# Reading an Antibody Interface One Substitution at a Time

The target is the N-terminal domain of a replication initiator A protein from Eubacteriales, a family known for starting plasmid DNA replication. The binder is an antibody Fv, a heavy and a light variable domain.

Target sequence: MFTFFRLPKCLVNNVYFAELSADAKLLYAFFLDRVSLSIKNGWIDDKGRVFIYYSVKRVCKDLNCGTQKACKLLDELEKAGVLERKRQGPGKPNKLYLKKVF

Starting design, heavy chain then light chain: VH: EVQLVESGGGLVQPGGSLRLSCVASGLTFDSPLMSWVRQAPGKGLEWVSAILLDLDITYYSDSVKGRFTISRDSSMNTLYLQMDSLRVEDTAVYFCARPGLHKGDGGLRPRGLGDYWGQGTLVTVSS VL: QSVVTQPPSVSAAPGQKVTISCSGGSFFSDDDIVSWYQQLPGTAPKLLIYDSNKRPSGIPDRFSGSKSGTSATLDITGLQTGDEADYYCGTLGDSGFSEVFGGGTKLTVL

Computed backbone of the complex, before any changes:
Amino acid sequence: MFTFFRLPKCLVNNVYFAELSADAKLLYAFFLDRVSLSIKNGWIDDKGRVFIYYSVKRVCKDLNCGTQKACKLLDELEKAGVLERKRQGPGKPNKLYLKKVF
Amino acid sequence: EVQLVESGGGLVQPGGSLRLSCVASGLTFDSPLMSWVRQAPGKGLEWVSAILLDLDITYYSDSVKGRFTISRDSSMNTLYLQMDSLRVEDTAVYFCARPGLHKGDGGLRPRGLGDYWGQGTLVTVSS
Amino acid sequence: QSVVTQPPSVSAAPGQKVTISCSGGSFFSDDDIVSWYQQLPGTAPKLLIYDSNKRPSGIPDRFSGSKSGTSATLDITGLQTGDEADYYCGTLGDSGFSEVFGGGTKLTVL
């Protein structure tokens, strides 16, 4: 039995995203898959935006990488304008908002 | 006040196509979810398709996957359902629906599938 | 066949109480949330109960919902002839973007 992640083709085919690493594109697909749970989990903010929780530790585990690389990948996605991170204060996980790719 | 108005239903032969529209008024598209739900004559409610408006992520029931396409035009506050390769069993009244939101522990959650429903548009697929 | 089961019909006299059940077997877990919809003849469905036991504004308190384990109920007290309708329970699917509806219950007020 196969399961799948959905990767938007424009992340691969559009020159705007040419500087995103392959691992950053894969991470976006992991985040997109997690969005599927946000409605059921009640992860909608007071402006009606859907968010996810996804720790740096989880990035390290899922991509089999170190913390420096995980943080770099998150920075790549944010710099490209497809991810926004919002802090919630001490001891609370950041809210991650995916942004629409073209 | 939120209003949803469906249009585009009609009589079509099997294998044909129709495009349904749902126009929203009195609401910005702040709620992240809109859906199509159908009801065959004398039958119960069946979810058909949904879209997450922020990301344009689409979902389909198995009964329509590959034949129907949900989309939207945010500049017109309009949701669409393109129905191709129609079958007799697709005969139904088609409703669009949009949930409101309520406070939960960690954020907001939808109030079912539809605080707001249109009055429906009838699609009849027959020879 | 629907994975969410409701009795096909119930009836009671005006002023009385009726209970409509909704059971999902493996599809309902303790964490799942149930909604109830009322559909008057010839009209669109109307949200009656959300979050398993909460009423939208404008829904009288003689409508109440509850959930225990894999089963949910809608209670209607003080029945009125205007309550004669089809009633559907529903729960969000695994992705949170779908709704799985029960088969519906026709309420007749005699």

Residues are numbered sequentially along each chain as shown, not by an antibody numbering scheme.

The target site mixes greasy and charged surface. One helix offers L32, V35, S36 and I39, with K40 and N41 at its end. A loop follows, running from G42 through I44 and D45 to R49 and V50. L98, K99 and K100 form another edge, and R6 sits near the helix. In the starting model, the heavy chain covers most of this surface, while the light chain reaches the end of the helix.

Each design below makes one substitution in the incumbent, the best design so far, and is compared with it. The structures and the outcomes alike are computed, and no experiment has yet checked any of them.

## The light chain at the end of the helix

The first design makes the substitution D32Q in CDR-L1 of the light chain. In the starting model, D32 forms a salt bridge with target K40, pairing a negative side chain with a positive one. Predicted affinity stays about the same, and the incumbent is kept. The new Q32 has no steady contact with the target, while heavy P110 now packs against target I44. Glutamine is polar but uncharged, so it cannot replace the salt bridge; the flat result suggests that this charge pair contributes little in the model.

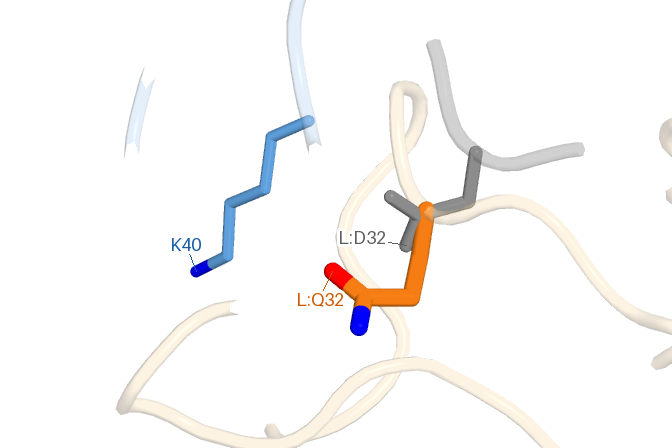
Light D32Q beside target K40, with the old side chain in gray, the new one in orange and the target in blue. Only one of the repeated predictions is pictured each time, with dashes for its possible hydrogen bonds; only those that persist from model to model count as bonds in the text.

The next design moves to CDR-L3 with light F97Q. The aromatic F97 rests on target V35 and I39, a greasy patch of the helix. Binding is predicted to be neither better nor worse, so F97 stays in the incumbent. Q97 still lies against I39, now touches S36, and its side chain hydrogen-bonds to the backbone of S36. Elsewhere, heavy Y59 loses its hydrogen bond to target R6. A plausible reading is that the new polar contact offsets the lost aromatic one.

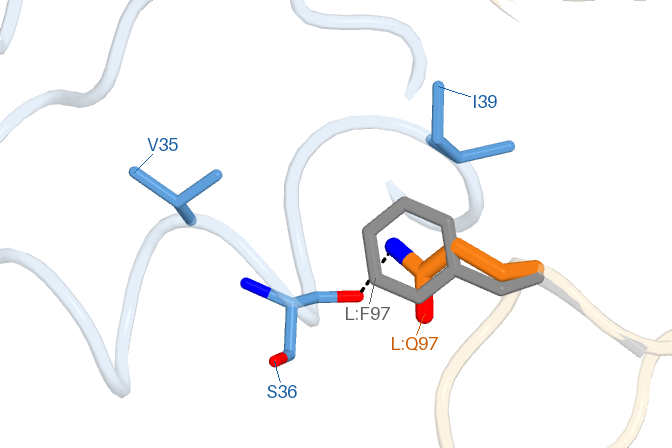
Light F97Q near target V35, S36 and I39.

## The heavy-chain loops around I44 and L32

Heavy L101S changes a CDR-H3 residue. L101 packs its greasy side chain on target I44, which is itself greasy. The substitution is predicted to impair binding, and the incumbent stands. S101 makes no steady contact with the target, although heavy D54 now packs on target R49. Serine is smaller and polar, so the likely cost is the lost hydrophobic contact with I44.

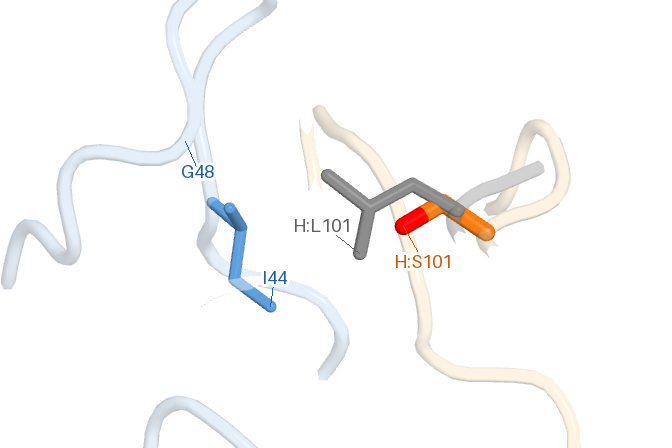
Heavy L101S near target I44 and G48.

Heavy P32L tests CDR-H1, where P32 packs on target I44 and V50. Predicted affinity is essentially unchanged, and P32 is retained. L32 makes only marginal contact with I44 and G48, but its neighbors add interactions: the S31 side chain hydrogen-bonds to the backbone of G48, and the D54 side chain does the same with V50 while also packing on it. These gains may compensate for the weaker contact at position 32.

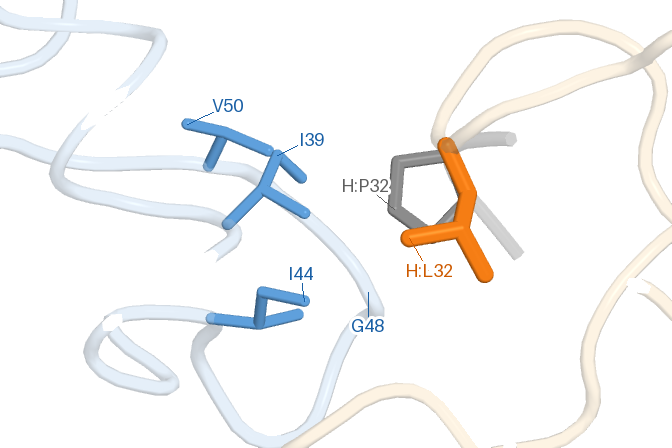
Heavy P32L near target I39, I44, G48 and V50.

Heavy I57L, in CDR-H2, exchanges one greasy side chain for another of the same size but different shape. I57 packs on target L32. Here predicted affinity increases, and L57 is carried forward in a new incumbent. L57 packs on the same L32, so the listed contacts do not explain the gain. A better fit of the leucine shape is possible, but the model does not show it directly.

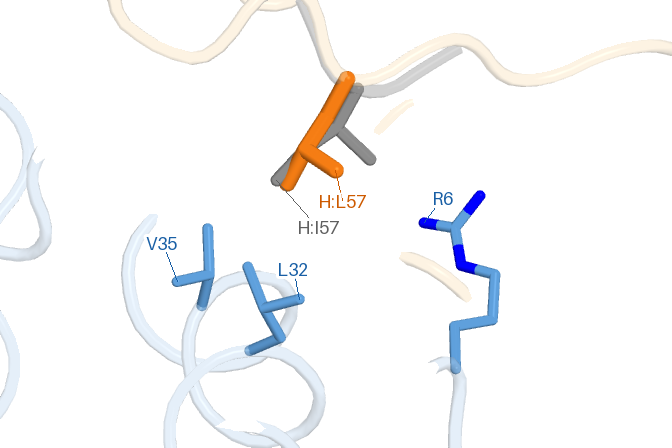
Heavy I57L near target R6, L32 and V35.

Returning to CDR-H3, the next design carries heavy L108V. L108 does two jobs: its backbone hydrogen-bonds to the backbones of target G42 and I44, and its side chain packs on I44 and D45. This substitution is predicted to impair binding, so L108 remains. V108 keeps the backbone bond to G42 and the packing on I44, but loses the bond to I44 and the contact with D45. Valine is shorter than leucine, which probably leaves it less able to cover this loop.

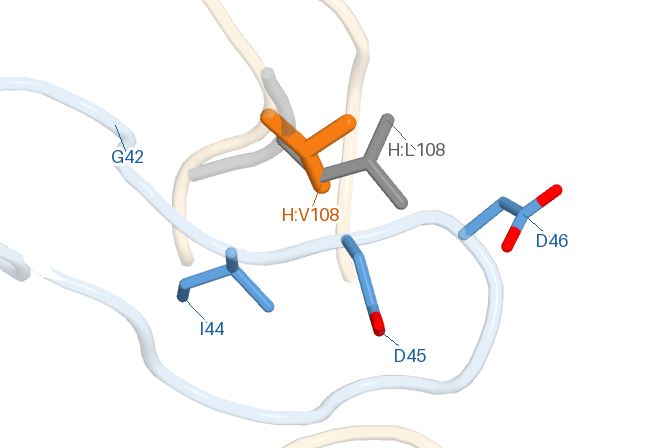
Heavy L108V near target G42, I44, D45 and D46.

Heavy L57D revisits position 57, replacing the leucine that packs on target L32 with a negatively charged residue. Predicted affinity decreases, and the incumbent keeps L57. D57 does form a salt bridge with target R6, but it no longer packs on L32. The likely lesson is that the new charge pair does not repay the loss of greasy contact.

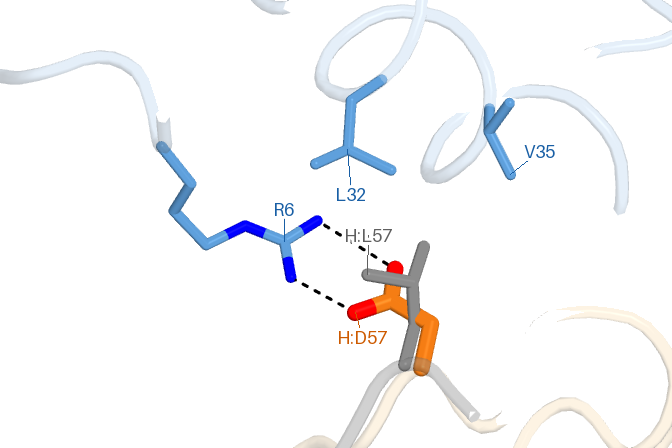
Heavy L57D near target R6, L32 and V35.

Heavy G107F puts a large aromatic side chain in CDR-H3 where there was none. G107 makes only slight contact with target G42 and I44. The design is predicted to bind far worse, and G107 stays. F107 finds aromatic company, packing on target W43, F51 and Y53, and light D32 regains its salt bridge with K40. Yet heavy Y59 loses its hydrogen bond to and packing on R6, and L108 loses its backbone bond to G42. The bulk of phenylalanine probably disturbs contacts around it that matter more than the ones it gains.

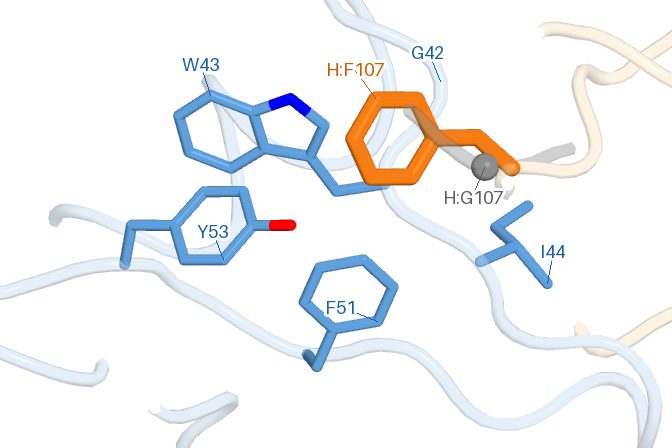
Heavy G107F near target G42, W43, I44, F51 and Y53.

## The light-chain D32 and the tip of CDR-H2

Light D32N removes the charge from D32 while keeping nearly the same size. In this incumbent, D32 only grazes target K40 and does not hold a salt bridge. Predicted affinity does not move appreciably, and D32 is kept. N32 has no steady contact with the target, while the heavy D54 side chain gains a hydrogen bond to the backbone of V50. With so little contact to lose, a neutral result is unsurprising, and it agrees with D32Q.

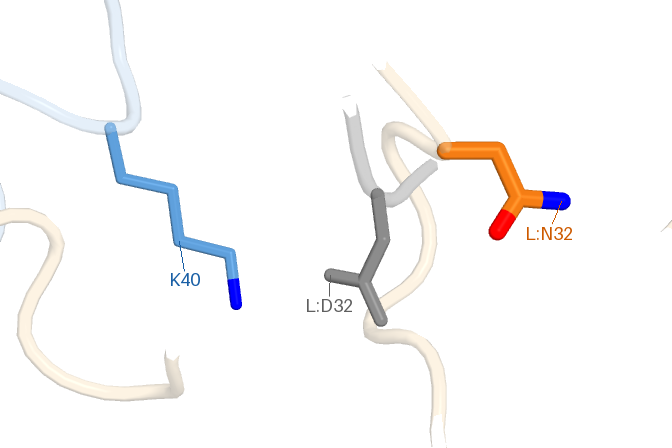
Light D32N beside target K40.

Heavy D54Q, in CDR-H2, swaps a negative side chain for a longer, uncharged one. D54 makes only slight contact with target R49 and K100. The substitution is predicted to improve binding, and Q54 joins L57 in the new incumbent. Q54 packs on R49 and V50, and its side chain hydrogen-bonds to the backbones of V50 and L98. The extra length of glutamine likely helps it reach these partners, even though it gives up a negative charge near positive residues.

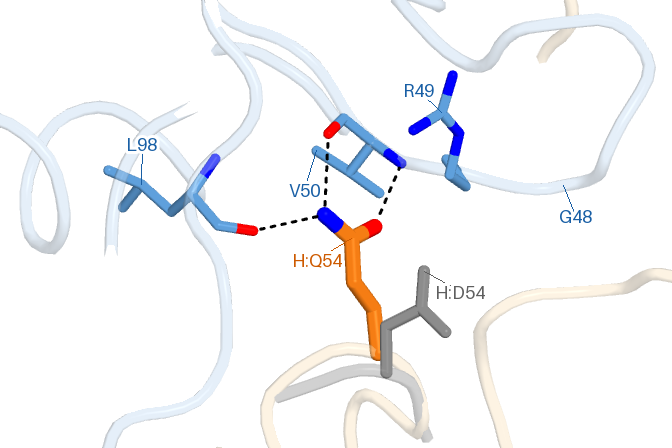
Heavy D54Q near target G48, R49, V50 and L98.

Heavy T58S trims a side chain in CDR-H2. T58 touches the target through its own backbone, which hydrogen-bonds to R6. Predicted affinity holds steady, and T58 is retained. S58 makes the same backbone bond. Because the contact does not depend on the side chain, its loss of a methyl group probably matters little.

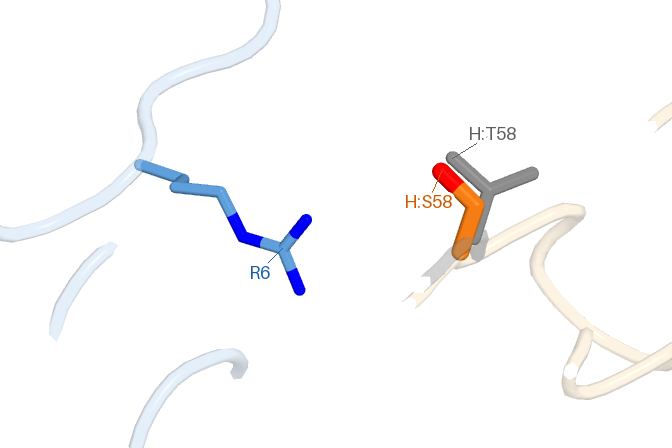
Heavy T58S beside target R6.

Heavy L55H places a polar ring where L55 packs on target L98 and K99. This design is predicted to bind far worse, and L55 stays in place. H55 still touches L98, adds V35, and its side chain hydrogen-bonds to the backbone of L98. In the same model, however, Q54 loses its own bond to the L98 backbone, and L57 no longer packs on R6. Histidine may therefore win its new bond at its neighbors' expense, while being a poorer greasy surface than leucine.

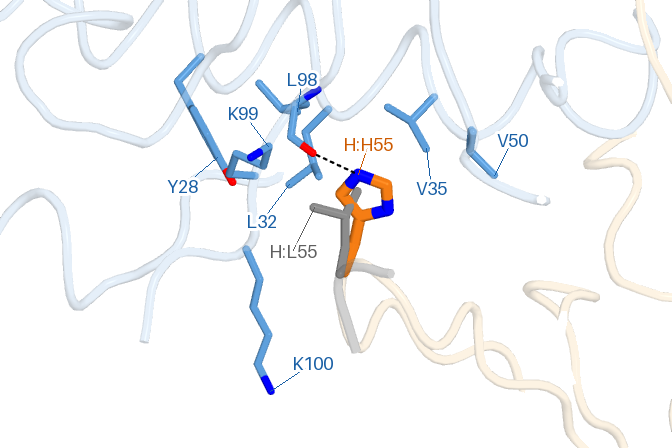
Heavy L55H near target Y28, L32, V35, V50, L98, K99 and K100.

Heavy T58N returns to the residue whose backbone bonds to target R6, this time with a larger, more polar side chain. Binding is again predicted to be about equal, and the incumbent is unchanged. N58 preserves the backbone bond, which fits the view that the side chain here has little influence.

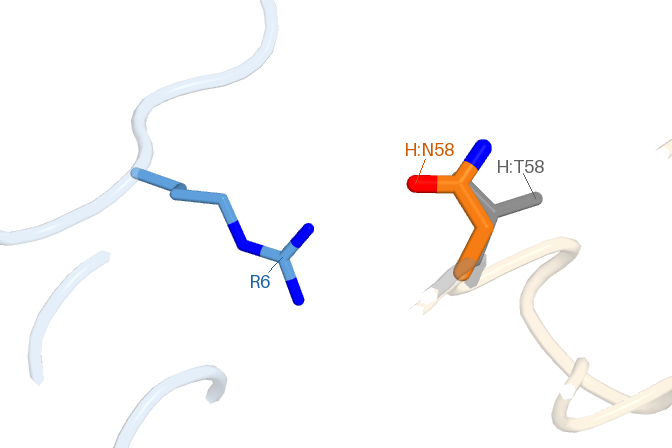
Heavy T58N beside target R6.

## Greasy contacts across CDR-L3 and CDR-H3

Light L92M replaces one greasy side chain with another, more flexible one. L92, in CDR-L3, packs on target K40. The predicted affinity is much the same, and L92 remains. M92 packs on K40 and also on I39, while heavy P32 loses its contact with V50. The gain and the loss may roughly cancel.

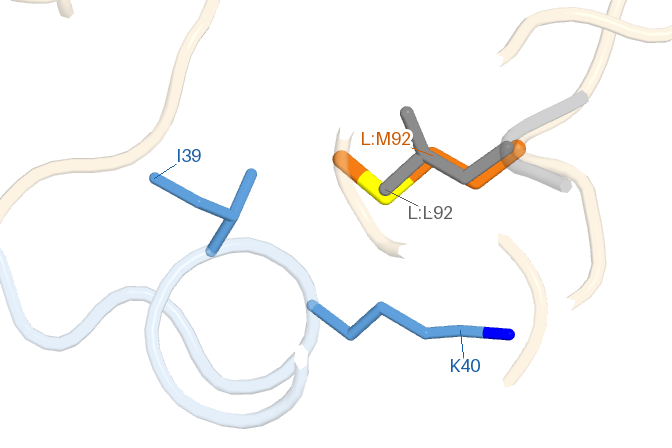
Light L92M near target I39 and K40.

Heavy L101G strips away the side chain that packs on target I44. Predicted affinity falls sharply, and L101 is kept. G101 has no steady contact with the target. Heavy L108 now packs on D46 and light D32 forms its salt bridge with K40, but neither appears to make up the deficit. As with L101S, losing the greasy contact with I44 is the most likely cause; glycine's added backbone freedom may also contribute.

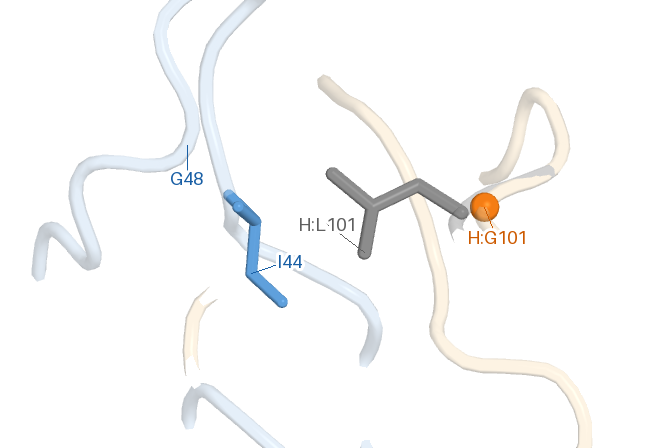
Heavy L101G near target I44 and G48.

Heavy P110I replaces a rigid proline in CDR-H3 with a greasy, branched side chain. In the incumbent, P110 packs on target I44. The substitution is predicted to improve binding, and I110 is carried forward with L57 and Q54. I110 packs on I39 instead, and heavy P32 shifts from V50 to I39 as well. Light D32 forms a salt bridge with K40, while Q54 loses its packing on V50. Greasy contact with I39 probably helps, but with several contacts changing together, its share cannot be separated.

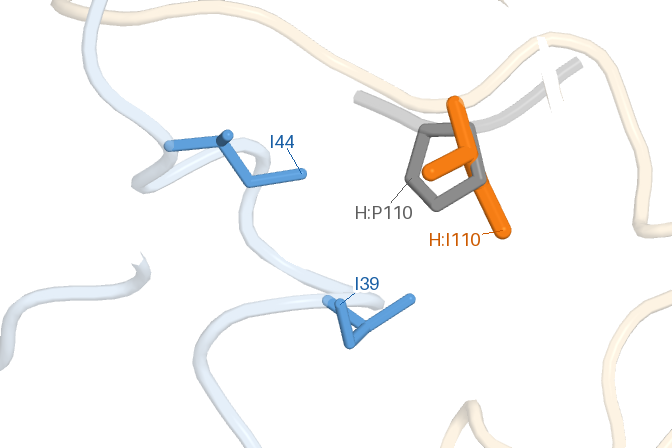
Heavy P110I near target I39 and I44.

Heavy I110V then shortens that side chain while keeping it greasy and branched. I110 packs on target I39. Predicted affinity shows no clear change, and I110 stays. V110 packs on I39 too, so the smaller side chain seems to be enough for this contact.

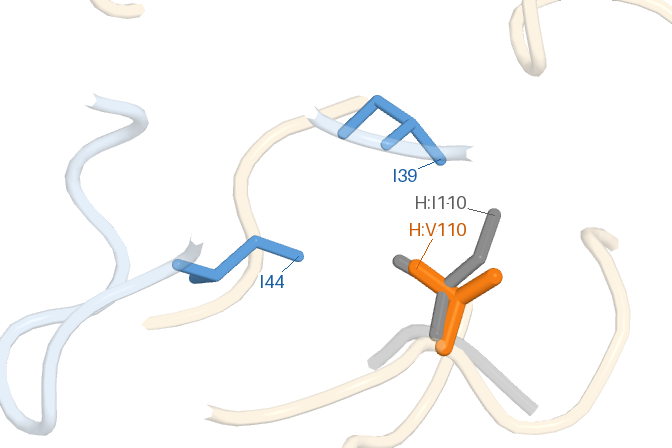
Heavy I110V near target I39 and I44.

Light S52N makes a small polar residue in CDR-L2 larger. S52 has no steady contact with the target. Predicted affinity is level with the incumbent, which keeps S52. N52 does not reach the target either, so the neutral result fits a position outside the interface.

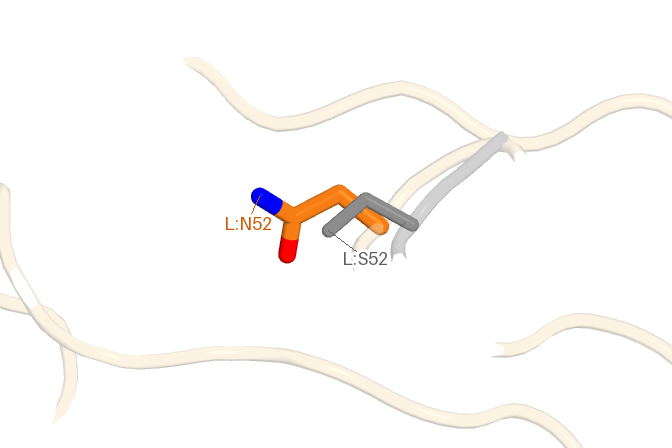
Light S52N, with no target residue close enough to be drawn.

## The final design and what the site asks for

The best design carries three heavy-chain substitutions, I57L, D54Q and P110I, and its predicted affinity is far higher than that of the starting design.

Final design, heavy chain then light chain: VH: EVQLVESGGGLVQPGGSLRLSCVASGLTFDSPLMSWVRQAPGKGLEWVSAILLQLDLTYYSDSVKGRFTISRDSSMNTLYLQMDSLRVEDTAVYFCARPGLHKGDGGLRIRGLGDYWGQGTLVTVSS VL: QSVVTQPPSVSAAPGQKVTISCSGGSFFSDDDIVSWYQQLPGTAPKLLIYDSNKRPSGIPDRFSGSKSGTSATLDITGLQTGDEADYYCGTLGDSGFSEVFGGGTKLTVL

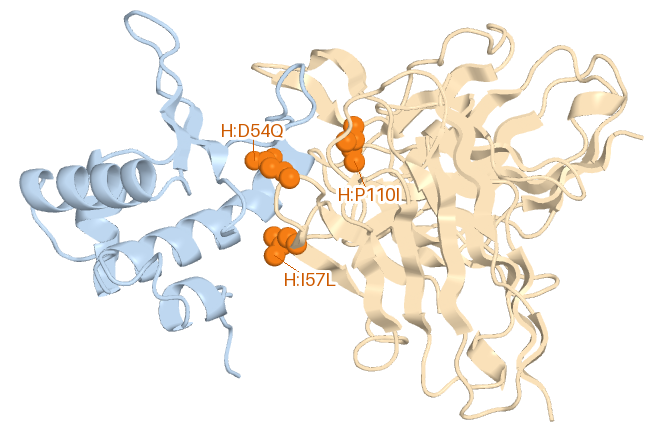
The final complex, with the target in pale blue, the binder in pale orange and the side chains that differ from the start as orange spheres.

The predictions favor a binder whose heavy chain meets the target's greasy patches with well-fitted greasy side chains. Heavy L101 and L108 should stay leucine to cover I44: serine and glycine fail at 101, and even valine falls short at 108. Position 57 favors leucine over isoleucine, and both over aspartate, despite the aspartate's salt bridge with R6. Position 55 favors leucine against L98 and K99. At 110, isoleucine and valine are predicted to be equivalent against I39, with isoleucine ahead of proline.

Polar chemistry helps where it reaches the target's backbone. Q54 does this at V50 and L98, and is favored over the shorter, charged aspartate. At 58, the binder's own backbone bonds to R6, so threonine, serine and asparagine serve equally. Heavy D56, which forms a salt bridge with K100, and Y59, which contacts R6, also look useful in the final model, but neither was varied.

The light chain is more forgiving: the substitutions at 32, 92 and 97 all leave predicted affinity about level, as does the one at 52, away from the target. What to avoid is clearer on the heavy chain: polar or missing side chains over I44, a charge in place of the greasy contact with L32, and phenylalanine at 107, where new aromatic contacts come with losses elsewhere. New contacts alone do not make a better design; what they displace matters too.